Engineer: The target is a DUF4440 domain-containing protein from Amycolatopsis.

Target sequence: MLRPSAGANFEGVETFEELLTRWRDAEARGDARAWEPLLAADFRGDGPAGRVLGKADWPGRAPSGAFRWTILRVTPSVGVATGHRDGAGCTVVAARRAGRWQIVNVQRGS

Starting nanobody, numbered sequentially: QVQLQESGGGLVQAGGSLRLSCAASGSTVRLNRMGWYRQAPGKLRELVAAISYDGITGYADSVKGRFTISRDNAKNTVYLQMNSLKAEDTAVYYCNARSATPYSITDYWGQGTQVTVSS

Here is the predicted structure of the unmutated complex.
Amino acid sequence: MLRPSAGANFEGVETFEELLTRWRDAEARGDARAWEPLLAADFRGDGPAGRVLGKADWPGRAPSGAFRWTILRVTPSVGVATGHRDGAGCTVVAARRAGRWQIVNVQRGS
Amino acid sequence: QVQLQESGGGLVQAGGSLRLSCAASGSTVRLNRMGWYRQAPGKLRELVAAISYDGITGYADSVKGRFTISRDNAKNTVYLQMNSLKAEDTAVYYCNARSATPYSITDYWGQGTQVTVSS
């Protein structure tokens, strides 16, 4: 198996789809150390009882392999996907800033 | 099921150029990223260059300005133009492709092609 060498810097080549899959895997494991860095500092998400939560208050979820998403739009700097998370519809928005994709919004659909 | 077919390796004099190609076949999903790794004898394998489906590129510091990666999405083919080759560039070069789906991130690898730069 091939492995990246030390000193290579390819952070900027990550795609929106890779971000989404990493986020799904980290949330499914309940691994806050893995999912928290994937959220932007200005992250806003729909939480329990309709509250809008920032990154520090985001509870995370562990959807057991049921999280599925479809890409609606990808540009060089913005990605939008819809799907299901914890059995409910949602929209996920990410931005690429300083060469790095991060999730900026998670919104519940009706 | 995804198979990567590399070509373009060989022997070249220092200062010369080579162009590597790698065609992917058998993919039913988008290959979100393609790139090249290399491994010289006695050294750890290193990522040389990568390019996303959207055309965003990255290079190892040792090859910046000399190597150019490009891809043709319609052909699922990645190219590495290697100019101003040095003896330090001698290695086996491996093509890599990556898909990211709602279910997994999967890496695919070629068998490698030898590049030898003689003085």

The structures and binding effects, however plausible, are predictions rather than measurements.

What is the expected binding outcome of Arg33Gln/Tyr103Ala?

Analyst: Probably diminished binding, with no reliable pose. In the parent, Arg33 in CDR1 rests on the target's Val13 and forms a salt bridge with its Glu18, while Tyr103 in CDR3 makes a backbone hydrogen bond with the target's Arg24. Neutral glutamine cannot supply that charge pairing, though the lost tyrosine ring may also matter.

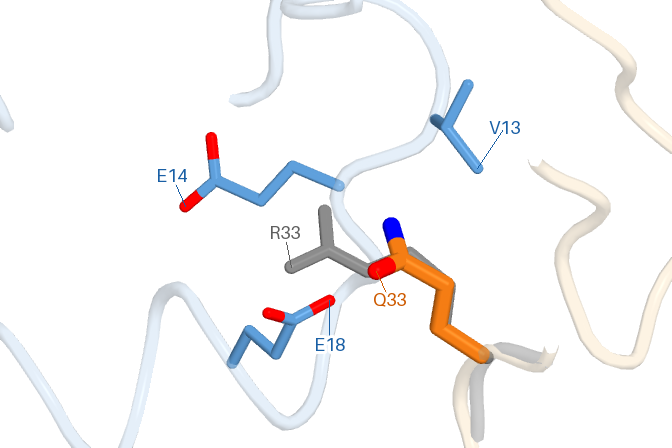
Arg33Gln overlaid on the parent's pose near target Val13, Glu14 and Glu18, with the old side chain gray, the new one orange and target residues blue. Each close-up shows one of several predicted models, with close polar atoms joined by dashes; the discussion ignores those that don't recur across predictions.

Engineer: Which direction does the predicted affinity move with Thr57Tyr/Thr101Asn?

Analyst: Downward, and the placement becomes uncertain. The parent's Thr57 in CDR2 only grazes the target's Val13, and its Thr101 in CDR3 has a backbone hydrogen bond with the target's Thr21. A bulky ring or an altered loop shape could disturb the fit.

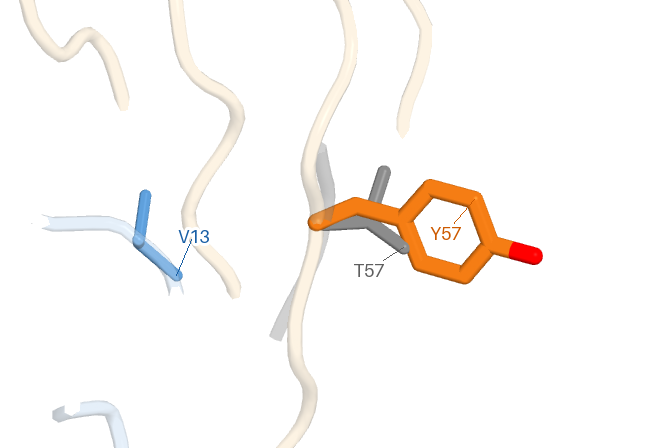
Thr57Tyr overlaid on the parent's pose beside target Val13.

Engineer: Is Tyr59Phe/Thr101Ile predicted to weaken or strengthen binding?

Analyst: Weaken it, leaving no dependable pose. The binder's Tyr59 in CDR2 brushes the target's Phe10. Both changes remove a hydroxyl, but the hydrogen bond from binder position 101 involves backbone, so the contacts offer no clear explanation.

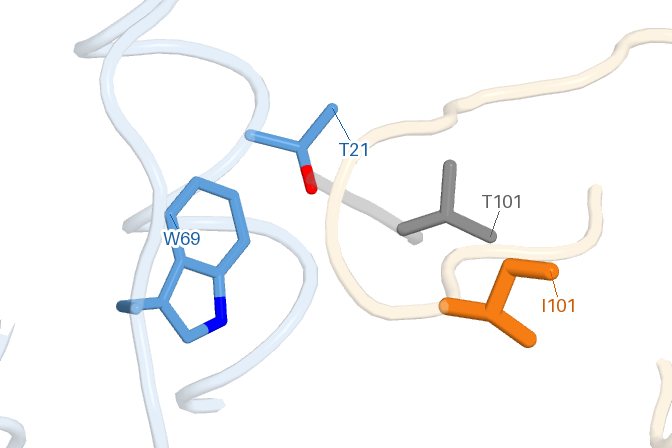
Thr101Ile near target Thr21 and Trp69.

Engineer: What outcome is expected for Ile56Glu/Ile105Val?

Analyst: Probably poorer binding, without a settled pose. The parent's Ile56 in CDR2 lightly touches the target's Gly12, Val13, Pro76 and Arg96, and its Ile105 in CDR3 lies against the target's Glu18 and Thr21. Glutamate may suit the partly nonpolar first site badly, while valine shortens the reach at the second.

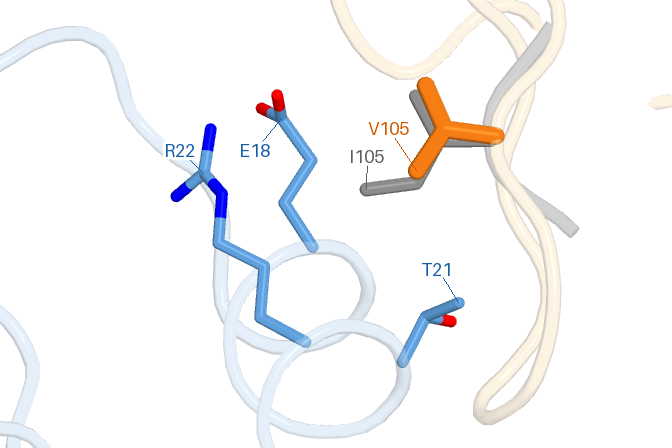
Ile105Val overlaid on the parent's pose near target Glu18, Thr21 and Arg22.

Engineer: Where does the computed affinity go with Ala100Leu/Ser104Asp?

Analyst: Down, with no trustworthy placement. In the parent's CDR3, Ala100 sits against the target's Glu17 and Glu18, and Ser104 skims its Thr21 and Arg24. Leucine may crowd that helix, or aspartate may bring unwelcome charge toward its glutamates.

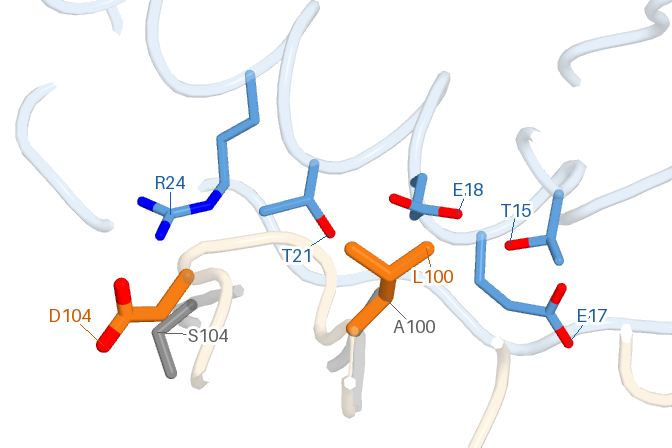
Ala100Leu/Ser104Asp overlaid on the parent's pose near target Glu17, Glu18, Thr21 and Arg24.

Engineer: Should Arg33Lys/Thr57Val/Pro102Trp weaken or strengthen binding?

Analyst: It is predicted to strengthen it, and this design becomes the parent. The binder's Lys33 keeps the salt bridge to the target's Glu18 and the Val13 contact, adding Phe10 packing and a hydrogen bond to Val13's backbone. In CDR3, Trp102 retains proline's contacts with the target's Arg24 and Trp69 and also covers Arg68, as a broad ring can. The binder's Val57 still only grazes the target's Val13.

The pose shifts: the binder's framework Tyr37 meets the target's Phe10, and its Asp54 meets Thr75 and Pro76, while its Arg98 and Ala100 lose packing against the helix glutamates. No single change can take the credit.

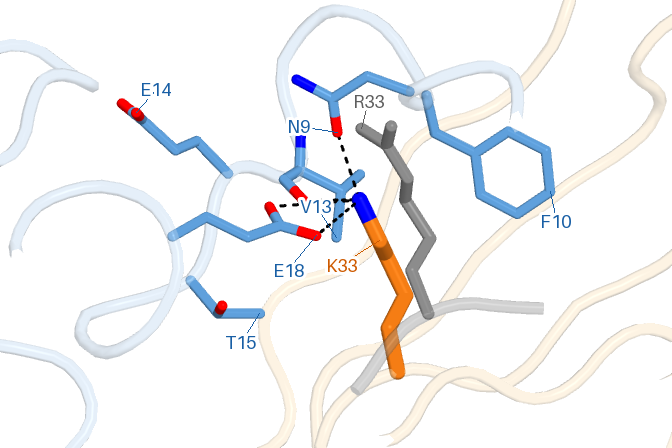
Arg33Lys near target Phe10, Val13 and Glu18.

Engineer: What binding outcome is expected from Ser52Ile/Arg98Leu?

Analyst: Probably much diminished binding, with no reliable pose. Leucine removes the salt bridge between the binder's Arg98 in CDR3 and the target's Glu18. Isoleucine also adds bulk in CDR2, where Ser52 just touches the target's Val13 and Thr15. Either could be costly.

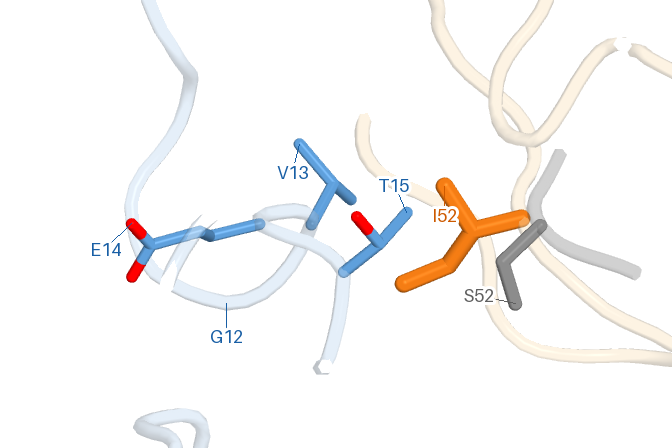
Ser52Ile near target Val13 and Thr15.

Engineer: Which way does the modelled affinity move with Asp54Glu/Ile56Val?

Analyst: Upward, so both changes enter the parent. In CDR2, Glu54 lies along the target's Val74, Thr75 and Pro76 as aspartate did, and Val56 keeps isoleucine's contacts with the target's Pro76 and Arg96. The binder's Lys33 gains packing on the target's Thr15. Lengthening one side chain while trimming the other may seat the loop better.

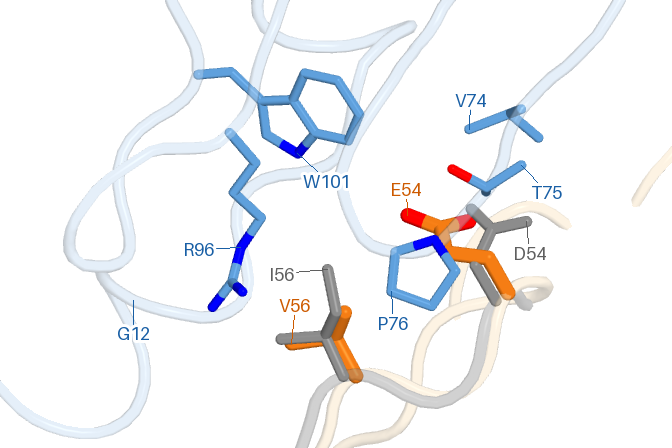
Asp54Glu/Ile56Val near target Val74, Thr75, Pro76 and Arg96.

Engineer: Is binding predicted to weaken or strengthen with Val56Ile/Tyr103Thr/Ile105Arg?

Analyst: It weakens sharply. The binder's Ile56 keeps the target's Pro76 and Arg96, and its Thr103 skims the target's Arg24 as tyrosine did. The visible loss is at binder position 105, where arginine gives up isoleucine's packing on the target's Thr21 and finds no steady partner. That spot may prefer a nonpolar side chain.

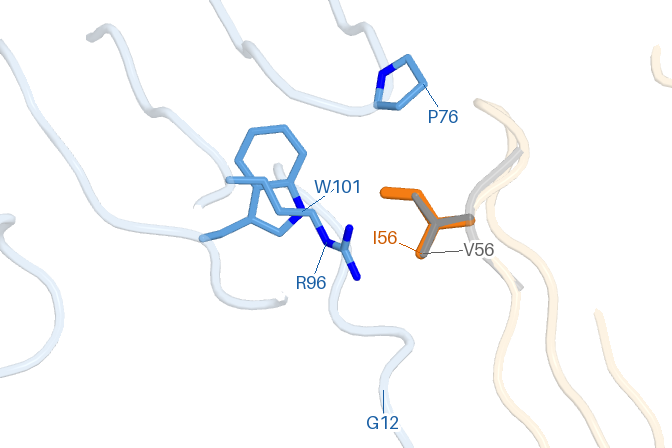
Val56Ile near target Pro76 and Arg96.

Engineer: What is the expected outcome of Asn32Ser/Ser52Ala?

Analyst: Probably improved binding, and this becomes the parent. Ser32 in CDR1 stays against the target's Glu17 but loses asparagine's hydrogen bond and packing with Thr15. The binder's Ala52 brushes the target's Val13 and Thr15 as serine did. The contacts don't explain the gain, although smaller side chains might ease the approach.

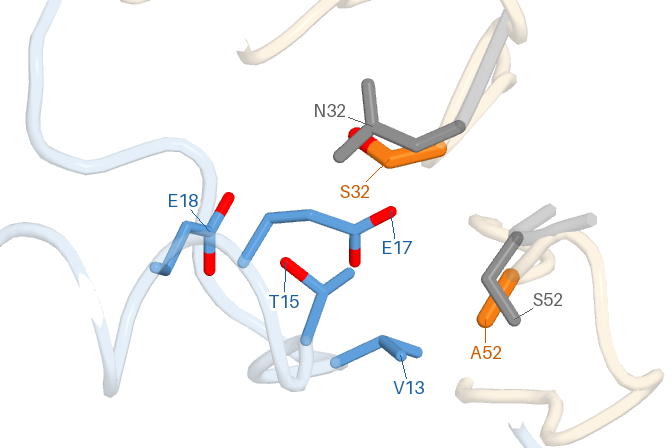
Asn32Ser/Ser52Ala near target Val13, Thr15 and Glu17.

Engineer: Which direction does the predicted affinity take with Lys33Trp/Val56Leu?

Analyst: Steeply downward, with no dependable pose. The parent's Lys33 hydrogen-bonds to the backbone of the target's Phe10 and Val13 and pairs with its Glu18. Tryptophan is uncharged and much bulkier, so it probably cannot fill that role. Leucine may also alter how binder position 56 fits the target's Val13, Pro76 and Arg96.

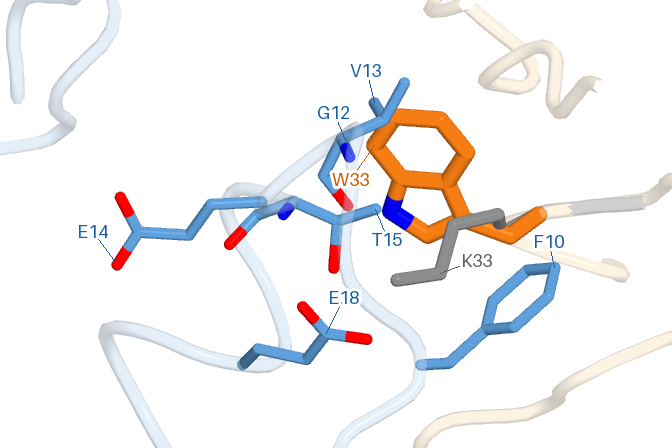
Lys33Trp overlaid on the parent's pose near target Phe10, Val13 and Glu18.

Engineer: Is Lys33Asp/Gly35Gln/Val56Ile expected to weaken or strengthen binding?

Analyst: Weaken it greatly, and the placement is again unresolved. Aspartate would put a negative charge where the binder's lysine pairs with the target's Glu18, making repulsion a likely cause. Glutamine adds bulk at the binder's Gly35 in CDR1, which has no steady target contact, and isoleucine enlarges the side chain facing the target's Pro76.

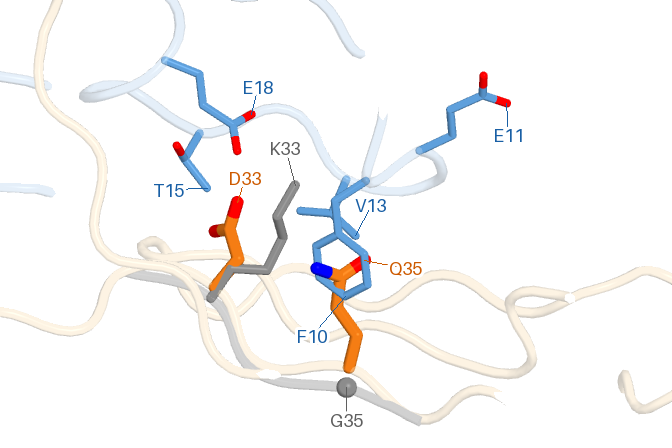
Lys33Asp/Gly35Gln overlaid on the parent's pose near target Phe10, Val13 and Glu18.

Engineer: What outcome is predicted for Arg30Lys/Val56Arg?

Analyst: Probably far poorer binding. Lys30 in CDR1 preserves the salt bridge to the target's Glu17. The binder's Arg56 hydrogen-bonds to the backbone of the target's Gly12 and Glu14, but leaves Val13 and Pro76 and sits near the like-charged Arg96. The pose shifts, costing the binder's Lys33 and Ala50 their respective hydrogen bond and packing with the target's Val13, and its Ser32 the Glu17 contact. The new bonds apparently do not compensate.

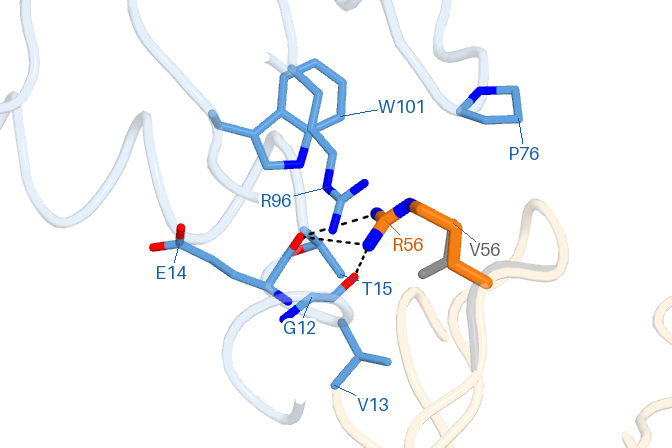
Val56Arg, with the old binder overlaid on the new pose, near target Gly12, Glu14 and Arg96.

Engineer: Where does the modelled affinity go with Ser32Thr/Gly58Ser?

Analyst: Far down. The binder's Thr32 still rests on the target's Glu17. In CDR2, Gly58 grazed the target's Val13, whereas serine touches Gly12 and hydrogen-bonds to its backbone. The pose moves and the binder's Ala50 loses the target's Val13, suggesting little room for added bulk at one or both positions.

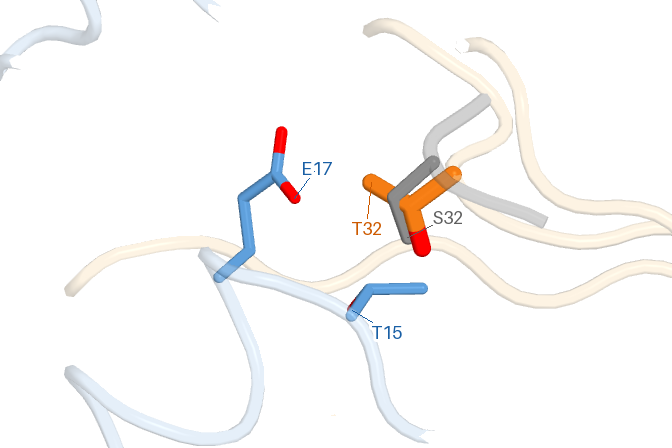
Ser32Thr near target Thr15 and Glu17.

Engineer: Should Tyr53His/Glu54Met/Trp102Tyr weaken or strengthen binding?

Analyst: It is predicted to weaken it greatly. The binder's His53 in CDR2 loses tyrosine's light touch on the target's Val74, but its Met54 and Tyr102 keep their predecessors' partners. CDR3 even gains contacts with the target's Glu18, Thr21 and Arg24, so the contacts don't account for the drop.

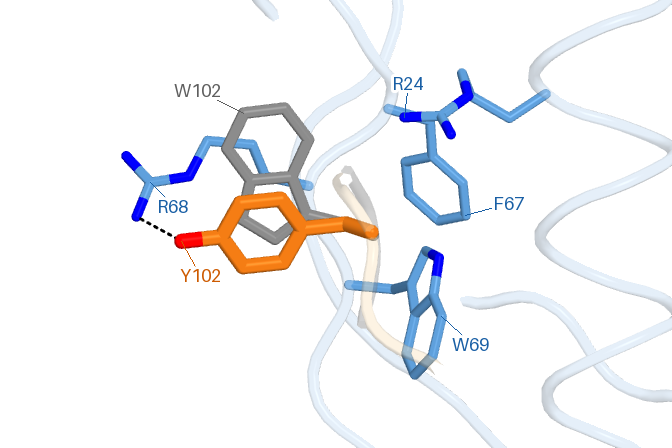
Trp102Tyr near target Arg24, Arg68 and Trp69.

Engineer: What is the expected binding outcome of Ser32Asn/Lys33Arg/Trp102Gly?

Analyst: Probably much diminished binding. The binder's Asn32 regains the target's Thr15, while its Arg33 keeps lysine's polar bonds but loses Thr15 packing. Its Gly102 retains the backbone bond with the target's Arg24, yet no longer covers Arg68 and Trp69. Losing the ring is a plausible cause, even though the binder's Tyr103 picks up the target's Arg68.

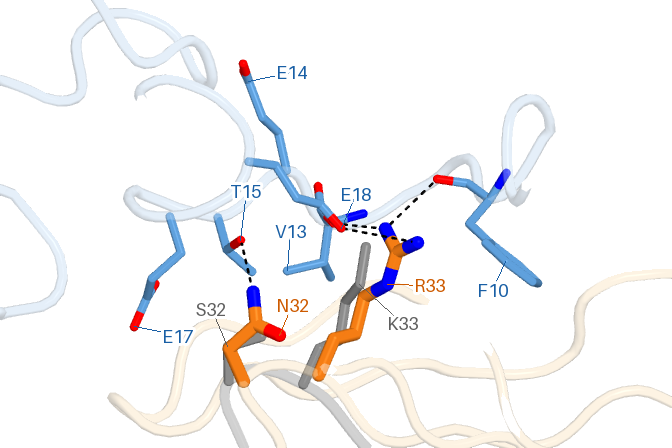
Ser32Asn/Lys33Arg near target Val13, Thr15, Glu17 and Glu18.

Engineer: Which way does the computed affinity move with Val56Tyr/Asn96Phe/Thr101Val?

Analyst: Downward. The binder's Tyr56 keeps valine's contacts and adds hydrogen bonds to the target's Trp101 and Glu14 backbone. In CDR3, Phe96 abandons asparagine's packing on the target's Phe10 and just grazes Pro4, while Val101 loses threonine's faint contacts. The pose shifts, taking the binder's Trp102 off the target's Arg24, Arg68 and Trp69 and bringing its Glu54 near the target's like-charged Glu17. These costs seem to outweigh the gains, which include the binder's Tyr103 reaching the target's Arg24 and Arg68.

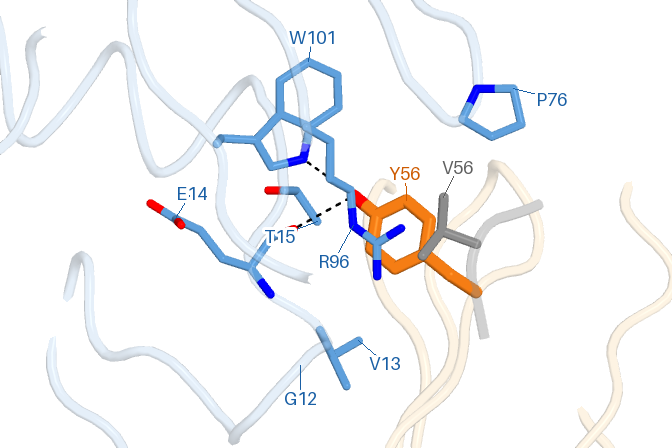
Val56Tyr near target Glu14, Pro76, Arg96 and Trp101.

Engineer: Is Glu54Asp/Thr101Asp predicted to weaken or strengthen binding?

Analyst: Weaken it by a wide margin. The binder's Asp54 still lies along the target's Val74, Thr75 and Pro76, its Asp101 still skims the target's Thr21 and Trp69, and its Tyr103 gains a backbone bond with the target's Arg24. The contacts leave this unexplained, though an unpaired charge at binder position 101 could be costly.

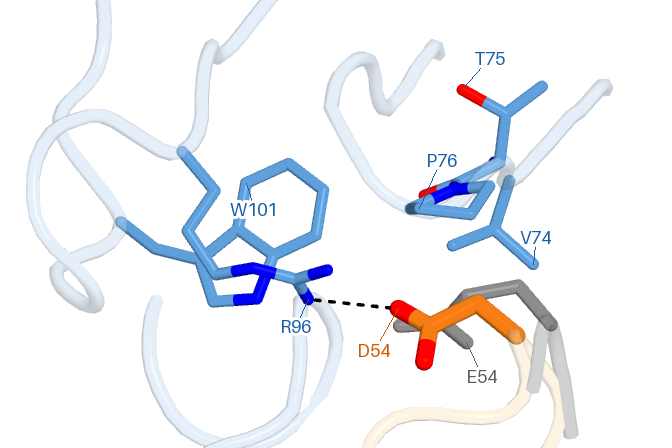
Glu54Asp near target Val74, Thr75 and Pro76.

Engineer: What outcome is expected from Glu54Tyr/Arg98Leu?

Analyst: Probably far weaker binding, with no reliable pose. Tyrosine puts a large ring where the binder's glutamate meets the target's Val74, Thr75 and Pro76, and leucine again removes a salt bridge to the target's Glu18. Both designs carrying Arg98Leu lose a clear pose, which implicates it without isolating it.

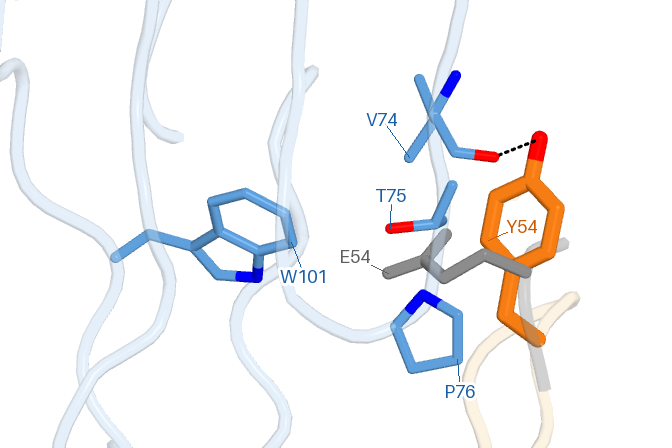
Glu54Tyr near target Val74, Thr75 and Pro76.

Engineer: Which design comes out best overall?

Analyst: The one carrying Asn32Ser/Arg33Lys/Ser52Ala/Asp54Glu/Ile56Val/Thr57Val/Pro102Trp. It is predicted to bind far better than the starting nanobody, with a confidently modelled interface.

Its sequence: QVQLQESGGGLVQAGGSLRLSCAASGSTVRLSKMGWYRQAPGKLRELVAAIAYEGVVGYADSVKGRFTISRDNAKNTVYLQMNSLKAEDTAVYYCNARSATWYSITDYWGQGTQVTVSS

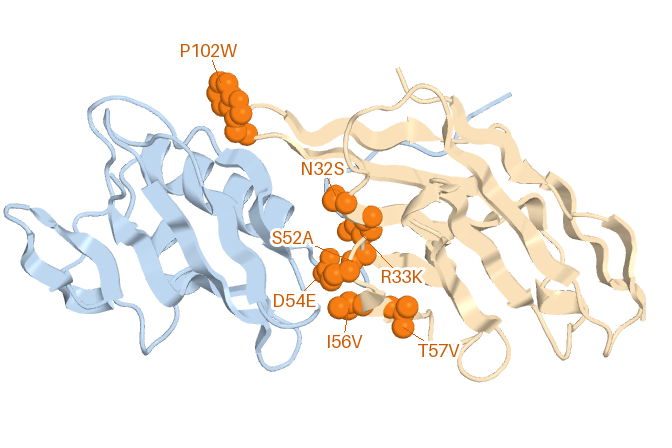
The final complex, with the target pale blue, the binder pale orange and side chains that differ from the start as orange spheres.

Engineer: What does this target want from a binder?

Analyst: The predictions favor positive charges facing its acidic helix: the binder's Arg30 at Glu17, and its Lys33 and Arg98 at Glu18. Lys33 also bonds to the backbone of the target's Phe10 and Val13, two residues further covered by the binder's Tyr37, Asn96 and Ala50.

They favor a large aromatic, tryptophan, at binder position 102 against the target's Arg68 and Trp69, and isoleucine at 105 against its Thr21. In CDR2, they favor glutamate at 54 along the target's Val74 to Pro76, and compact valine at 56 beside its Pro76 and Arg96. Binder positions 32, 52, 58 and 100 seem best kept small.

They disfavor removing the positive charge at binder position 33 or 98, placing arginine beside the target's Arg96, and gaining hydrogen bonds at the expense of established packing. Because every design combines changes, each single-position preference remains an inference.